The target is a metallophosphoesterase from an Ignavibacteria bacterium, and the sequence used here may be just one domain of the protein.

Target sequence: MRIAIISDIHSNLEGLSKALEIIDRKTVDDIICLGDIIGYGANPNECIELIRKHCSVVLRGNHEDAIANPELTMYFTENARLAIEWTDKELSIENKNYVCTLPLTWEKYGLFFVHSSPCNPERWEYIFSSYQALTAFECFKNPICFVGHTHVPALYFNKKTKDQKLSKDVRCIINVGSVGQPRDRNPKLSLGIFDVDTWNYENIRSEYDVQTAIEKILDTDLPPQLGHRLMFGV

The site lies mostly near the target's C-terminal end. Its helices present the nonpolar side chains of Ile214, Leu218, Pro224, Met231 and Phe232, along with His228 and the acidic Glu215 and Asp219. Neighboring loops add Arg185, Pro187 and Val234.

Starting binder: MSKEKLKELVRFFGVFSDEQKEEVREIYFELFGDNDDDDDDSDDEKAYKRKILGKRMLKIYAGGKNKSPEALKHASLFSKLL

Folding the sequences together gives this model.
């Protein structure tokens, strides 16, 4: 049983299309989206429609939550807020209704899934370090919790291990990174593949048609730096 | 930077080799860190940094091997907008 985990698509149709192509070649049994399908990018409707078609589980990120609760944009950067305002106008009524119904958390295969943190998931707290991850282990029982939100892929273990390797004896929080807006100075899309039978995780990084994604943003009223930042993975 | 300049920056960046793209990214991180247009730099500081980046990109391009008609076109257009 192999599952693909994707997150932080951010309306990047070119990134998402490439991610789905890679996943298809990997012959996975299921695809789970951790949220932030929308925001920042130029193709919110197309990304929602692909995610609905291909993923068995789709979670709510803070950008979907902001469509349902626009007041939350007061906590966003200016460019993120402007992106949500643009996205709200761009979304079809059907797609807007869909993203407003997404669940915050999910359990499947004995694993836990959430966009930001298993602790108070509606507060959208970031997990950027092993120190921050330590308190998060108190908020789920499963051997692995998959997260996104930071756009930075990482593995955090609940105790020190020399091998830094997954095993059923050590609990882990796994950040799969971002398909559509990497922020680790690596502009390649990021996705995760987990094998439930072998207990093996692979973070996959791949080039995609980033030029087209940027040009689409520049052809909209979105803040133009949301386009050019994709060149740099920031 | 105007939308016109950004479009030509994207197209010019596209003619670079993977090695050249990495060189451009390193200059970007030196100038802007992890957060470019949302940080505390003034508009004048941001404009200055963007101009430095553009000049460095032209220098990197000049030292490279891709001199196809398409690459030369984008280098020329970007230089005029810079």
């Amino acid at each position: 049983m192999r599952i693909a985990i994707i997150s932080d698509i951010h309306s990047n149709l070119e990134g998402l299309s490439k991610a789905l192509e890679i996943i298809d070649r990997k012959t996975v049994d299921d695809i789970i989206c951790l949220g932030d399908i929308i925001g920042y990018g130029a193709n919110p409707n197309e990304c929602i429609e692909l995610i609905r078609k291909h993923c068995s589980v789709v979670l709510r990120g803070n950008h979907e939550d902001a469509i349902a609760n626009p007041e939350l944009t007061m906590y966003f950067t200016e460019n993120a807020r402007l992106a949500i305002e643009w996205t709200d106008k761009e979304l079809s009524i059907e797609n807007k209704n869909y993203v407003c119904t997404l669940p915050l958390t999910w359990e499947k295969y004995g694993l836990f899934f959430v966009h930001s943190s298993p602790c108070n998931p509606e507060r959208w707290e970031y997990i950027f370090s092993s120190y921050q991850a330590l308190t998060a282990f108190e908020c789920f029982k499963n051997p692995i919790c998959f997260v996104g939100h930071t756009h930075v892929p990482a593995l955090y273990f609940n105790k020190k291990t020399k091998d830094q390797k997954l095993s059923k004896d050590v609990r882990c929080i796994i950040n799969v990174g971002s398909v559509g807006q990497p922020r680790d100075r690596n502009p390649k899309l990021s996705l995760g593949i987990f094998d439930v039978d072998t207990w093996n995780y692979e973070n996959i990084r791949s080039e995609y048609d980033v030029q087209t994604a940027i040009e689409k943003i520049l052809d909209t009223d979105l803040p133009p730096q949301l386009g050019h930042r994709l060149m740099f993975g920031v | 930077m105007s939308k016109e300049k950004l479009k030509e920056l994207v197209r010019f960046f596209g003619v670079f080799s993977d090695e050249q793209k990495e060189e451009v990214r390193e200059i970007y991180f030196e100038l802007f860190g992890d957060n470019d247009d949302d940080d505390d730099d003034s508009d004048d500081e941001k404009a200055y940094k963007r101009k430095i980046l553009g000049k460095r990109m032209l220098k990197i391009y000049a030292g490279g091997k891709n001199k196809s008609p398409e690459a030369l076109k984008h280098a020329s257009l970007f230089s005029k907008l810079l």

This 82-residue minibinder meets the target with its first two helices and the acidic loop that follows them. Every structure and every verdict on binding here comes from computation, with no experimental measurement behind it. Each mutant is built on the best design so far, called the parent, and compared with it.

## Phe29 to Ile

The Phe29 to Ile mutant is predicted to bind about as strongly as the parent. In the binder's second helix, Phe29 rests against the target's Arg185, Phe232 and Val234. The smaller Ile keeps Arg185 and Val234 but no longer reaches Phe232.

The binder's Phe13 and Val24 now touch Phe232, which may compensate, although its Arg25 and Asp38 lose hydrogen bonds to the target. The parent stays.

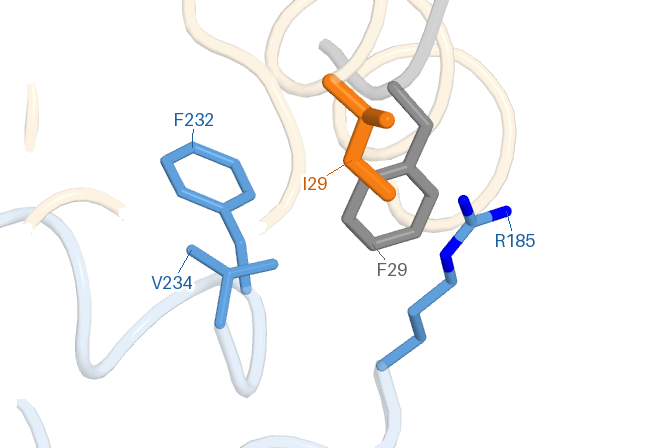
Phe29 to Ile beside the target's Arg185, Phe232 and Val234, with the old side chain in gray, the new one in orange and target residues in blue. Here and below, any dashes link polar atoms that lie close in one sampled model; the text goes by what most predictions agree on, which may be fewer bonds.

## Lys7 to Arg, Asp36 to Glu

Relative to the parent, Lys7 to Arg with Asp36 to Glu is predicted to favor complex formation. Lys7, in the first helix, lies against the target's Leu218 and forms a salt bridge with Asp219. Arg does both and adds a hydrogen bond to the Leu218 backbone, something its broad guanidinium group is well suited to.

In the loop, the longer Glu36 preserves Asp36's hydrogen bond to the target's His228. Elsewhere, the binder's Leu9 loses touch with Met231, and its Asp38 with Asn79. Neither mutation is tested alone, so they share the credit, and both carry forward in the new parent.

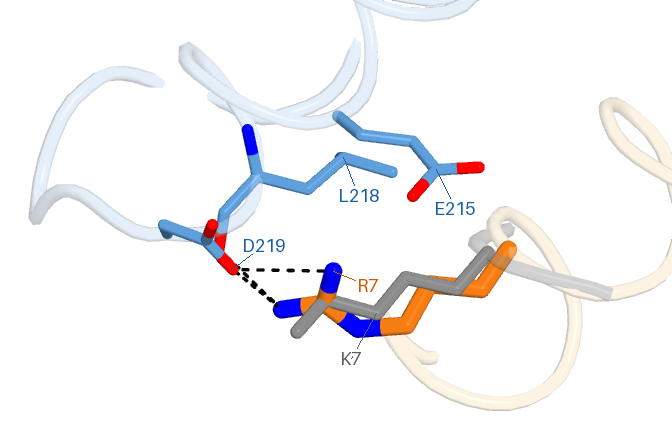
Lys7 to Arg, with the target's Glu215, Leu218 and Asp219.

## Arg11 to Gln, Tyr28 to Arg

For this binder, Arg11 to Gln with Tyr28 to Arg greatly hinders predicted binding. Arg11, in the first helix, forms a salt bridge with the target's Glu215, which neutral Gln reduces to a hydrogen bond. In the second helix, Arg28 still touches the target's Phe232, but a flexible, charged chain is probably a poorer partner for that ring than Tyr. Either change could be costly, and both are dropped.

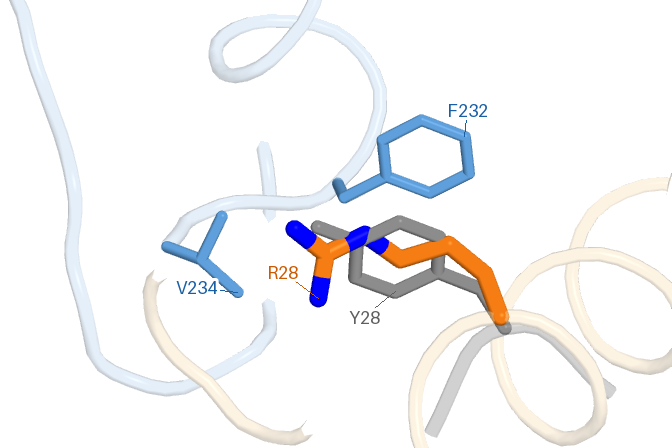
Tyr28 to Arg, near the target's Phe232 and Val234.

## Glu22 to Lys

It would seem that Glu22 to Lys leaves predicted affinity about where it was. This second-helix position makes no lasting contact with the target as either residue, which probably explains why reversing its charge matters so little. Glu22 stays.

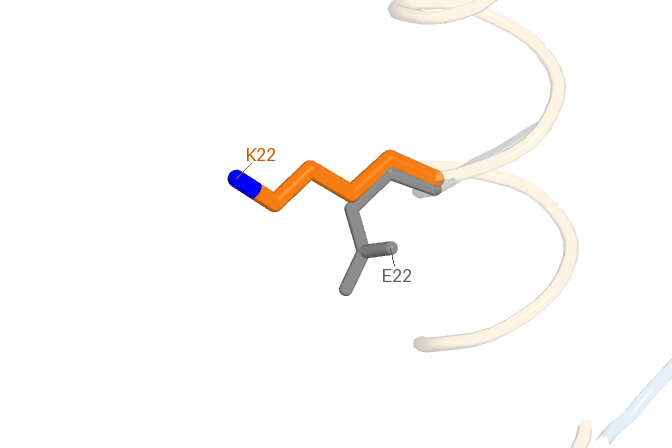
Glu22 to Lys, with no target residue close enough to be drawn.

## Val10 to Phe, Tyr28 to Phe

With Val10 to Phe and Tyr28 to Phe, the modelled interaction loses a great deal of strength. The mutant cannot be placed reliably on the target, so only the old contacts offer clues.

Val10, in the first helix, nestles among the target's Gln211, Ile214 and Met231, where a phenyl ring may be too bulky. Position 28, beside Phe232, loses only a hydroxyl group. Crowding at position 10 is the likelier culprit, though this pair cannot prove it. The parent is unchanged.

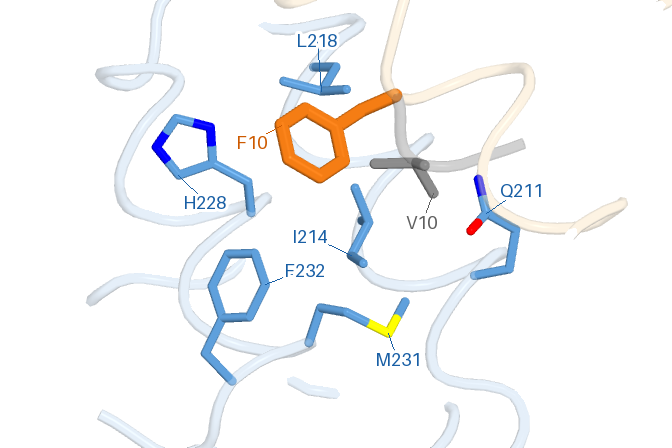
Val10 to Phe, among target residues including Gln211, Ile214 and Met231.

## Glu36 to Lys, Leu53 to Phe

Glu36 to Lys with Leu53 to Phe seems to leave modelled complex formation largely unaffected. Lys36 gives up the loop's hydrogen bond to the target's His228. Meanwhile Phe53 reaches the target's Phe232 from the third helix, where Leu had no stable contact, and the binder's Leu9 returns to Met231. The losses and gains may cancel, or each may be small. Neither mutation is kept.

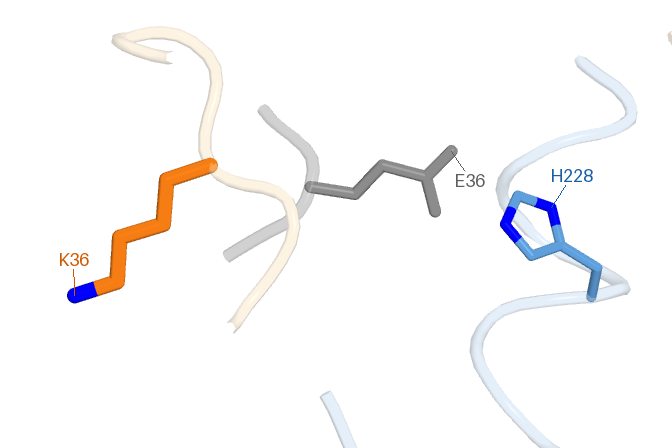
Glu36 to Lys, beside the target's His228.

## Tyr28 to Trp, Glu36 to Pro, Lys55 to Leu

Together, Tyr28 to Trp, Glu36 to Pro and Lys55 to Leu hinder binding in the prediction. The larger Trp28 spans the target's His228 and Phe232, whereas Tyr reaches only Phe232. Pro36 loses the hydrogen bond to His228, and position 55, in the third helix, engages the target neither before nor after.

The Lys36 mutant loses that same bond with no net penalty, so proline's restriction of the loop backbone may matter more. The three effects cannot be separated, and the parent stands.

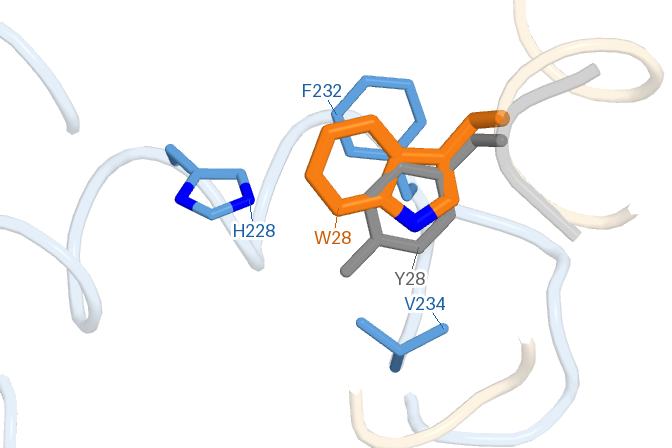
Tyr28 to Trp, with the target's His228, Phe232 and Val234.

## Arg7 to Tyr, Arg25 to Val, Tyr28 to Ile

Combining Arg7 to Tyr, Arg25 to Val and Tyr28 to Ile leaves predicted affinity far lower. No trustworthy bound arrangement emerges.

In the parent, Arg7 pairs with the target's Asp219, a salt bridge Tyr cannot form. Arg25, in the second helix, lies along the target's Pro187 and Phe232 and donates a hydrogen bond to the Met231 backbone, which Val's short, nonpolar side chain cannot do. Ile28 removes an aromatic neighbor of Phe232. Disturbing both helices at once plausibly explains the result, and all three mutations are discarded.

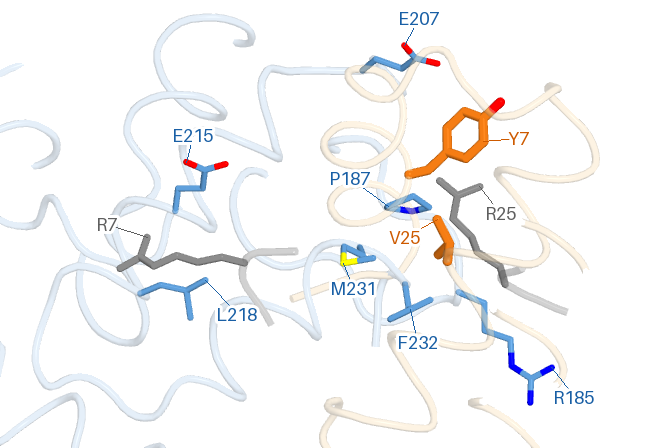
Arg25 to Val and Arg7 to Tyr, overlaid on the parent's pose, with target residues including Pro187, Leu218, Met231 and Phe232.

## Arg25 to Gln, Tyr28 to Trp

The mutant carrying Arg25 to Gln and Tyr28 to Trp is computed to bind more weakly than the parent. Gln25 keeps Arg's contacts with the target's Pro187 and Phe232 and its hydrogen bond to the Met231 backbone, while Trp28 again adds His228. The contacts therefore do not explain the decline. Arg25's charge or length may matter, or Trp28 may fit poorly in this setting. The parent remains.

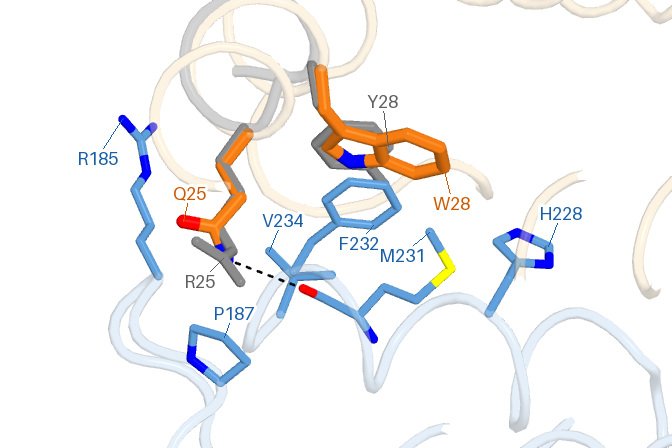
Arg25 to Gln and Tyr28 to Trp, with target residues including Pro187, His228, Met231 and Phe232.

## Gly14 to Ala, Tyr28 to Trp, Arg50 to Trp

Relative to the parent, the trio of Gly14 to Ala, Tyr28 to Trp and Arg50 to Trp favors the modelled complex. Trp28 covers the target's His228 and Phe232, and Trp50 reaches His228 from the third helix, where Arg had no persistent contact. The histidine ring now sits against both indoles, and the binder's Leu9 regains Met231.

Position 14 only grazes the target's Gln211 either way, but Ala generally stabilizes a helix better than Gly. Since Trp28 also appears in two mutants predicted to be weaker, its companions seem to matter. All three mutations pass into the new parent.

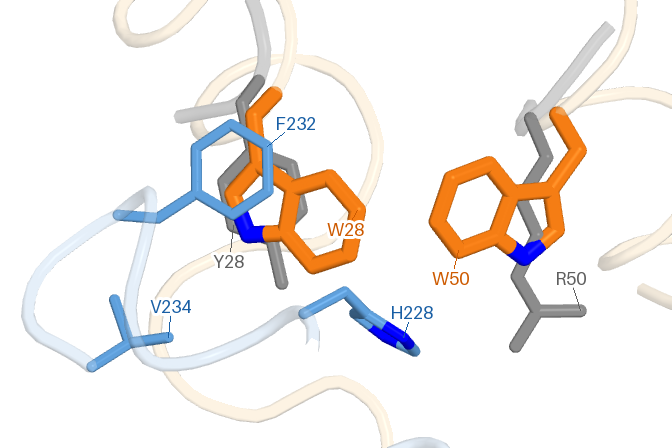
Tyr28 to Trp and Arg50 to Trp, with the target's His228, Phe232 and Val234.

## Ser17 to Asn

For this binder, Ser17 to Asn is predicted to be roughly binding-neutral. The residue sits in the loop between the first two helices, and neither small polar side chain holds on to the target. Ser17 is retained.

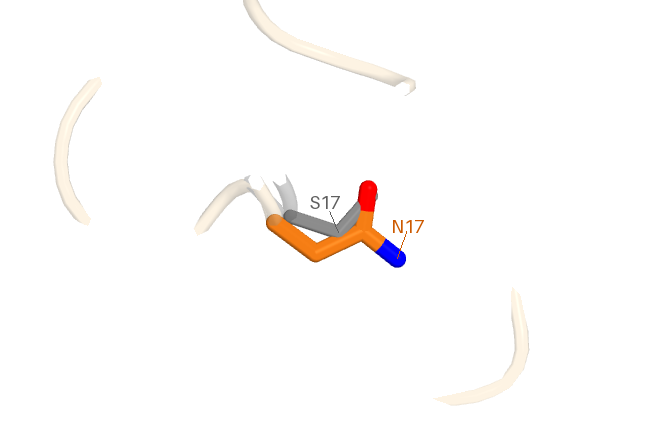
Ser17 to Asn, with no target residue near enough to show.

## Phe29 to Leu, Asp34 to Phe

It would seem that Phe29 to Leu with Asp34 to Phe lowers predicted affinity. Leu29 still touches the target's Arg185 but loses Phe232 and Val234. In the binder's loop, Phe34 lies against Arg185, where Asp formed a salt bridge. Ile is tolerated at position 29 in an earlier parent, which casts some suspicion on the lost charge pair, although Leu also covers less of the target than Ile. Both mutations are set aside.

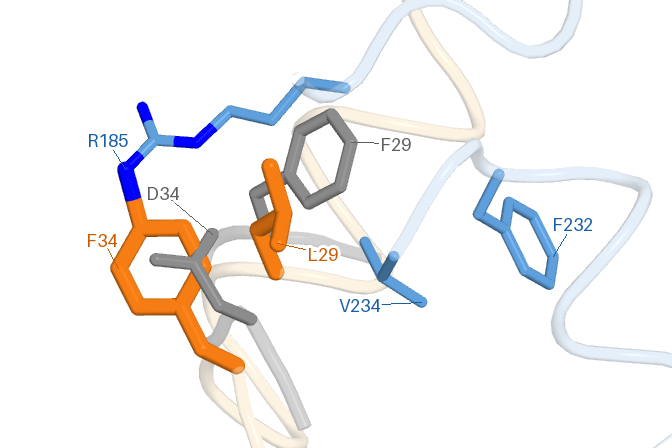
Phe29 to Leu and Asp34 to Phe, around the target's Arg185, Phe232 and Val234.

## Trp28 to Val, Glu36 to Ser

The predicted interaction becomes far weaker with Trp28 to Val and Glu36 to Ser. Little Val28 keeps the target's Phe232 but falls short of His228. Ser36 also leaves His228, hydrogen bonding to the target's Arg229 instead. A new contact between the binder's Phe13 and Phe232 does not make up the difference. Stripping these partners from His228 is a plausible cause, and the parent stays as it is.

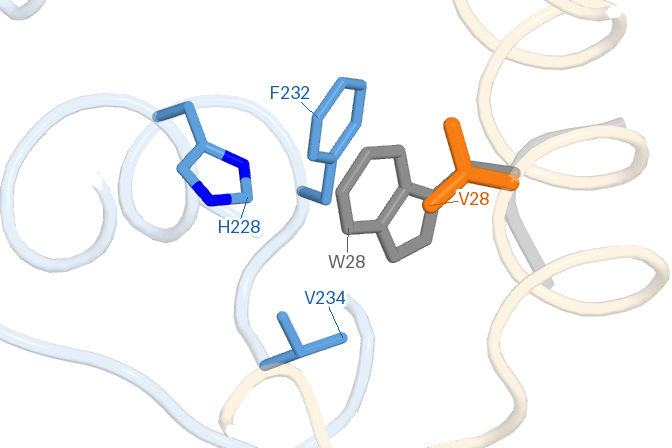
Trp28 to Val, near the target's His228, Phe232 and Val234.

## Arg7 to Pro, Phe29 to Val, Asp34 to Phe

Arg7 to Pro, Phe29 to Val and Asp34 to Phe together strongly disfavor complex formation in the model. The mutant has no dependable docked position. Proline tends to disrupt helices and cannot replace Arg7's salt bridge to the target's Asp219. Phe34 cannot form the one to Arg185, and Val29 offers less surface to Phe232 and Val234. Any of these could contribute, and none is kept.

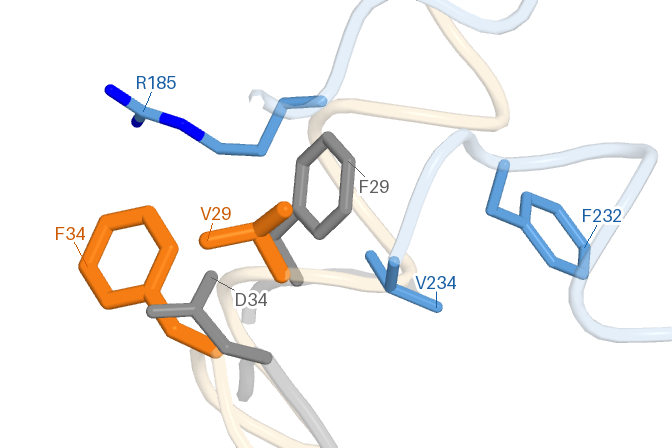
Phe29 to Val and Asp34 to Phe, with the target's Arg185, Phe232 and Val234.

## Phe29 to Trp

Phe29 to Trp is predicted to help binding. Trp remains against the target's Arg185 and trades packing on Phe232 and Val234 for a hydrogen bond to the Phe232 backbone. Its indole NH is a donor that Phe lacks, and its broad ring suits an arginine neighbor. The binder's Glu36 also gains contact with the target's Gln225.

As the only mutation, Trp29 earns the credit, perhaps through that hydrogen bond. This mutant becomes the parent.

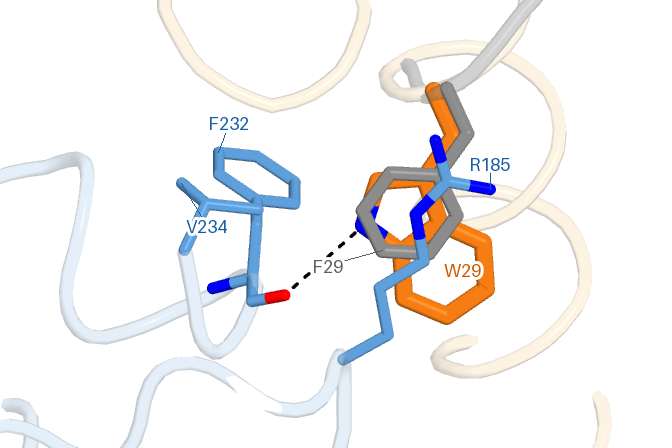
Phe29 to Trp, beside the target's Arg185, Phe232 and Val234.

## Trp29 to Phe, Leu77 to Asp

Trp29 to Phe with Leu77 to Asp leaves the expected affinity lower. Phe29 recovers its packing on the target's Phe232 and Val234 but loses the backbone hydrogen bond, and the binder's Glu36 slips away from Gln225. Position 77, in the fourth helix, has no regular target contact as either residue. The reversal at 29 could account for the drop, though Asp77 might also unsettle the fold. The parent holds.

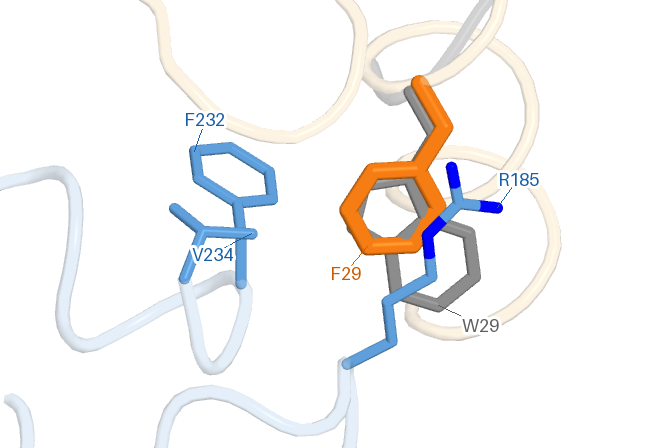
Trp29 to Phe, with the target's Arg185, Phe232 and Val234.

## Lys5 to Glu, Trp29 to Phe

With Lys5 to Glu and Trp29 to Phe, the computed interaction loses strength against the parent. Position 5, in the first helix, does not engage the target with either charge. Phe29 again forfeits the hydrogen bond to the Phe232 backbone, and the binder's Glu36 again loses Gln225. The same decline with a different companion mutation supports a preference for Trp29, which stays.

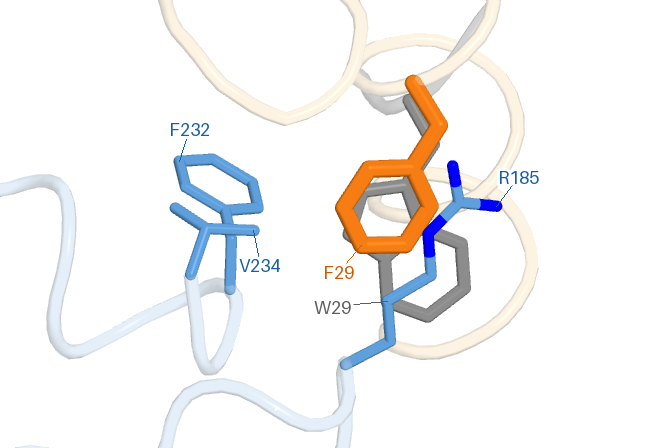
Trp29 to Phe, shown against the target's Arg185, Phe232 and Val234.

## The best design

The best design overall is the Phe29 to Trp mutant, which also carries Lys7 to Arg, Gly14 to Ala, Tyr28 to Trp, Asp36 to Glu and Arg50 to Trp. It is predicted to bind far better than the starting design, with a confidently modelled interface.

Final binder: MSKEKLRELVRFFAVFSDEQKEEVREIWWELFGDNEDDDDDSDDEKAYKWKILGKRMLKIYAGGKNKSPEALKHASLFSKLL

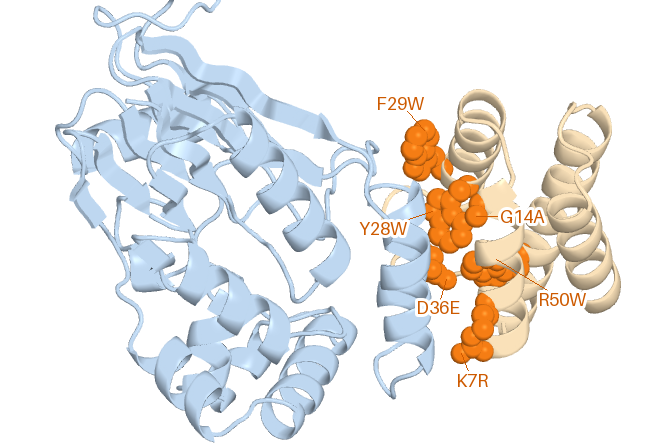
The whole final complex, with the target in pale blue, the binder in pale orange and side chains that differ from the start as orange spheres.

## What this target wants

Along the binder's first helix, the predictions favor nonpolar residues flanked by positive charges. Leu6, Leu9, Val10 and Phe13 cover the target's patch around Ile214, Leu218 and Met231, while Arg7 and Arg11 pair with its Asp219 and Glu215.

Around the target's His228 and Phe232, they favor large aromatics, with Trp at binder positions 28, 29 and 50. Trp29, which also hydrogen bonds to the target backbone, is the only improvement isolated by a single mutation. Arg25 supplies another backbone bond, and Asp34 pairs with the target's Arg185. Positions 17 and 22 tolerate the swaps tried, and Glu36 can be lost without net cost in one combination.

The predictions argue against bulk at position 10, small or charged residues at 28, proline at 7 or 36, and replacing Arg7, Arg11, Arg25 or Asp34 with uncharged residues. These warnings all come from combined mutations, so each is a guide rather than a settled rule.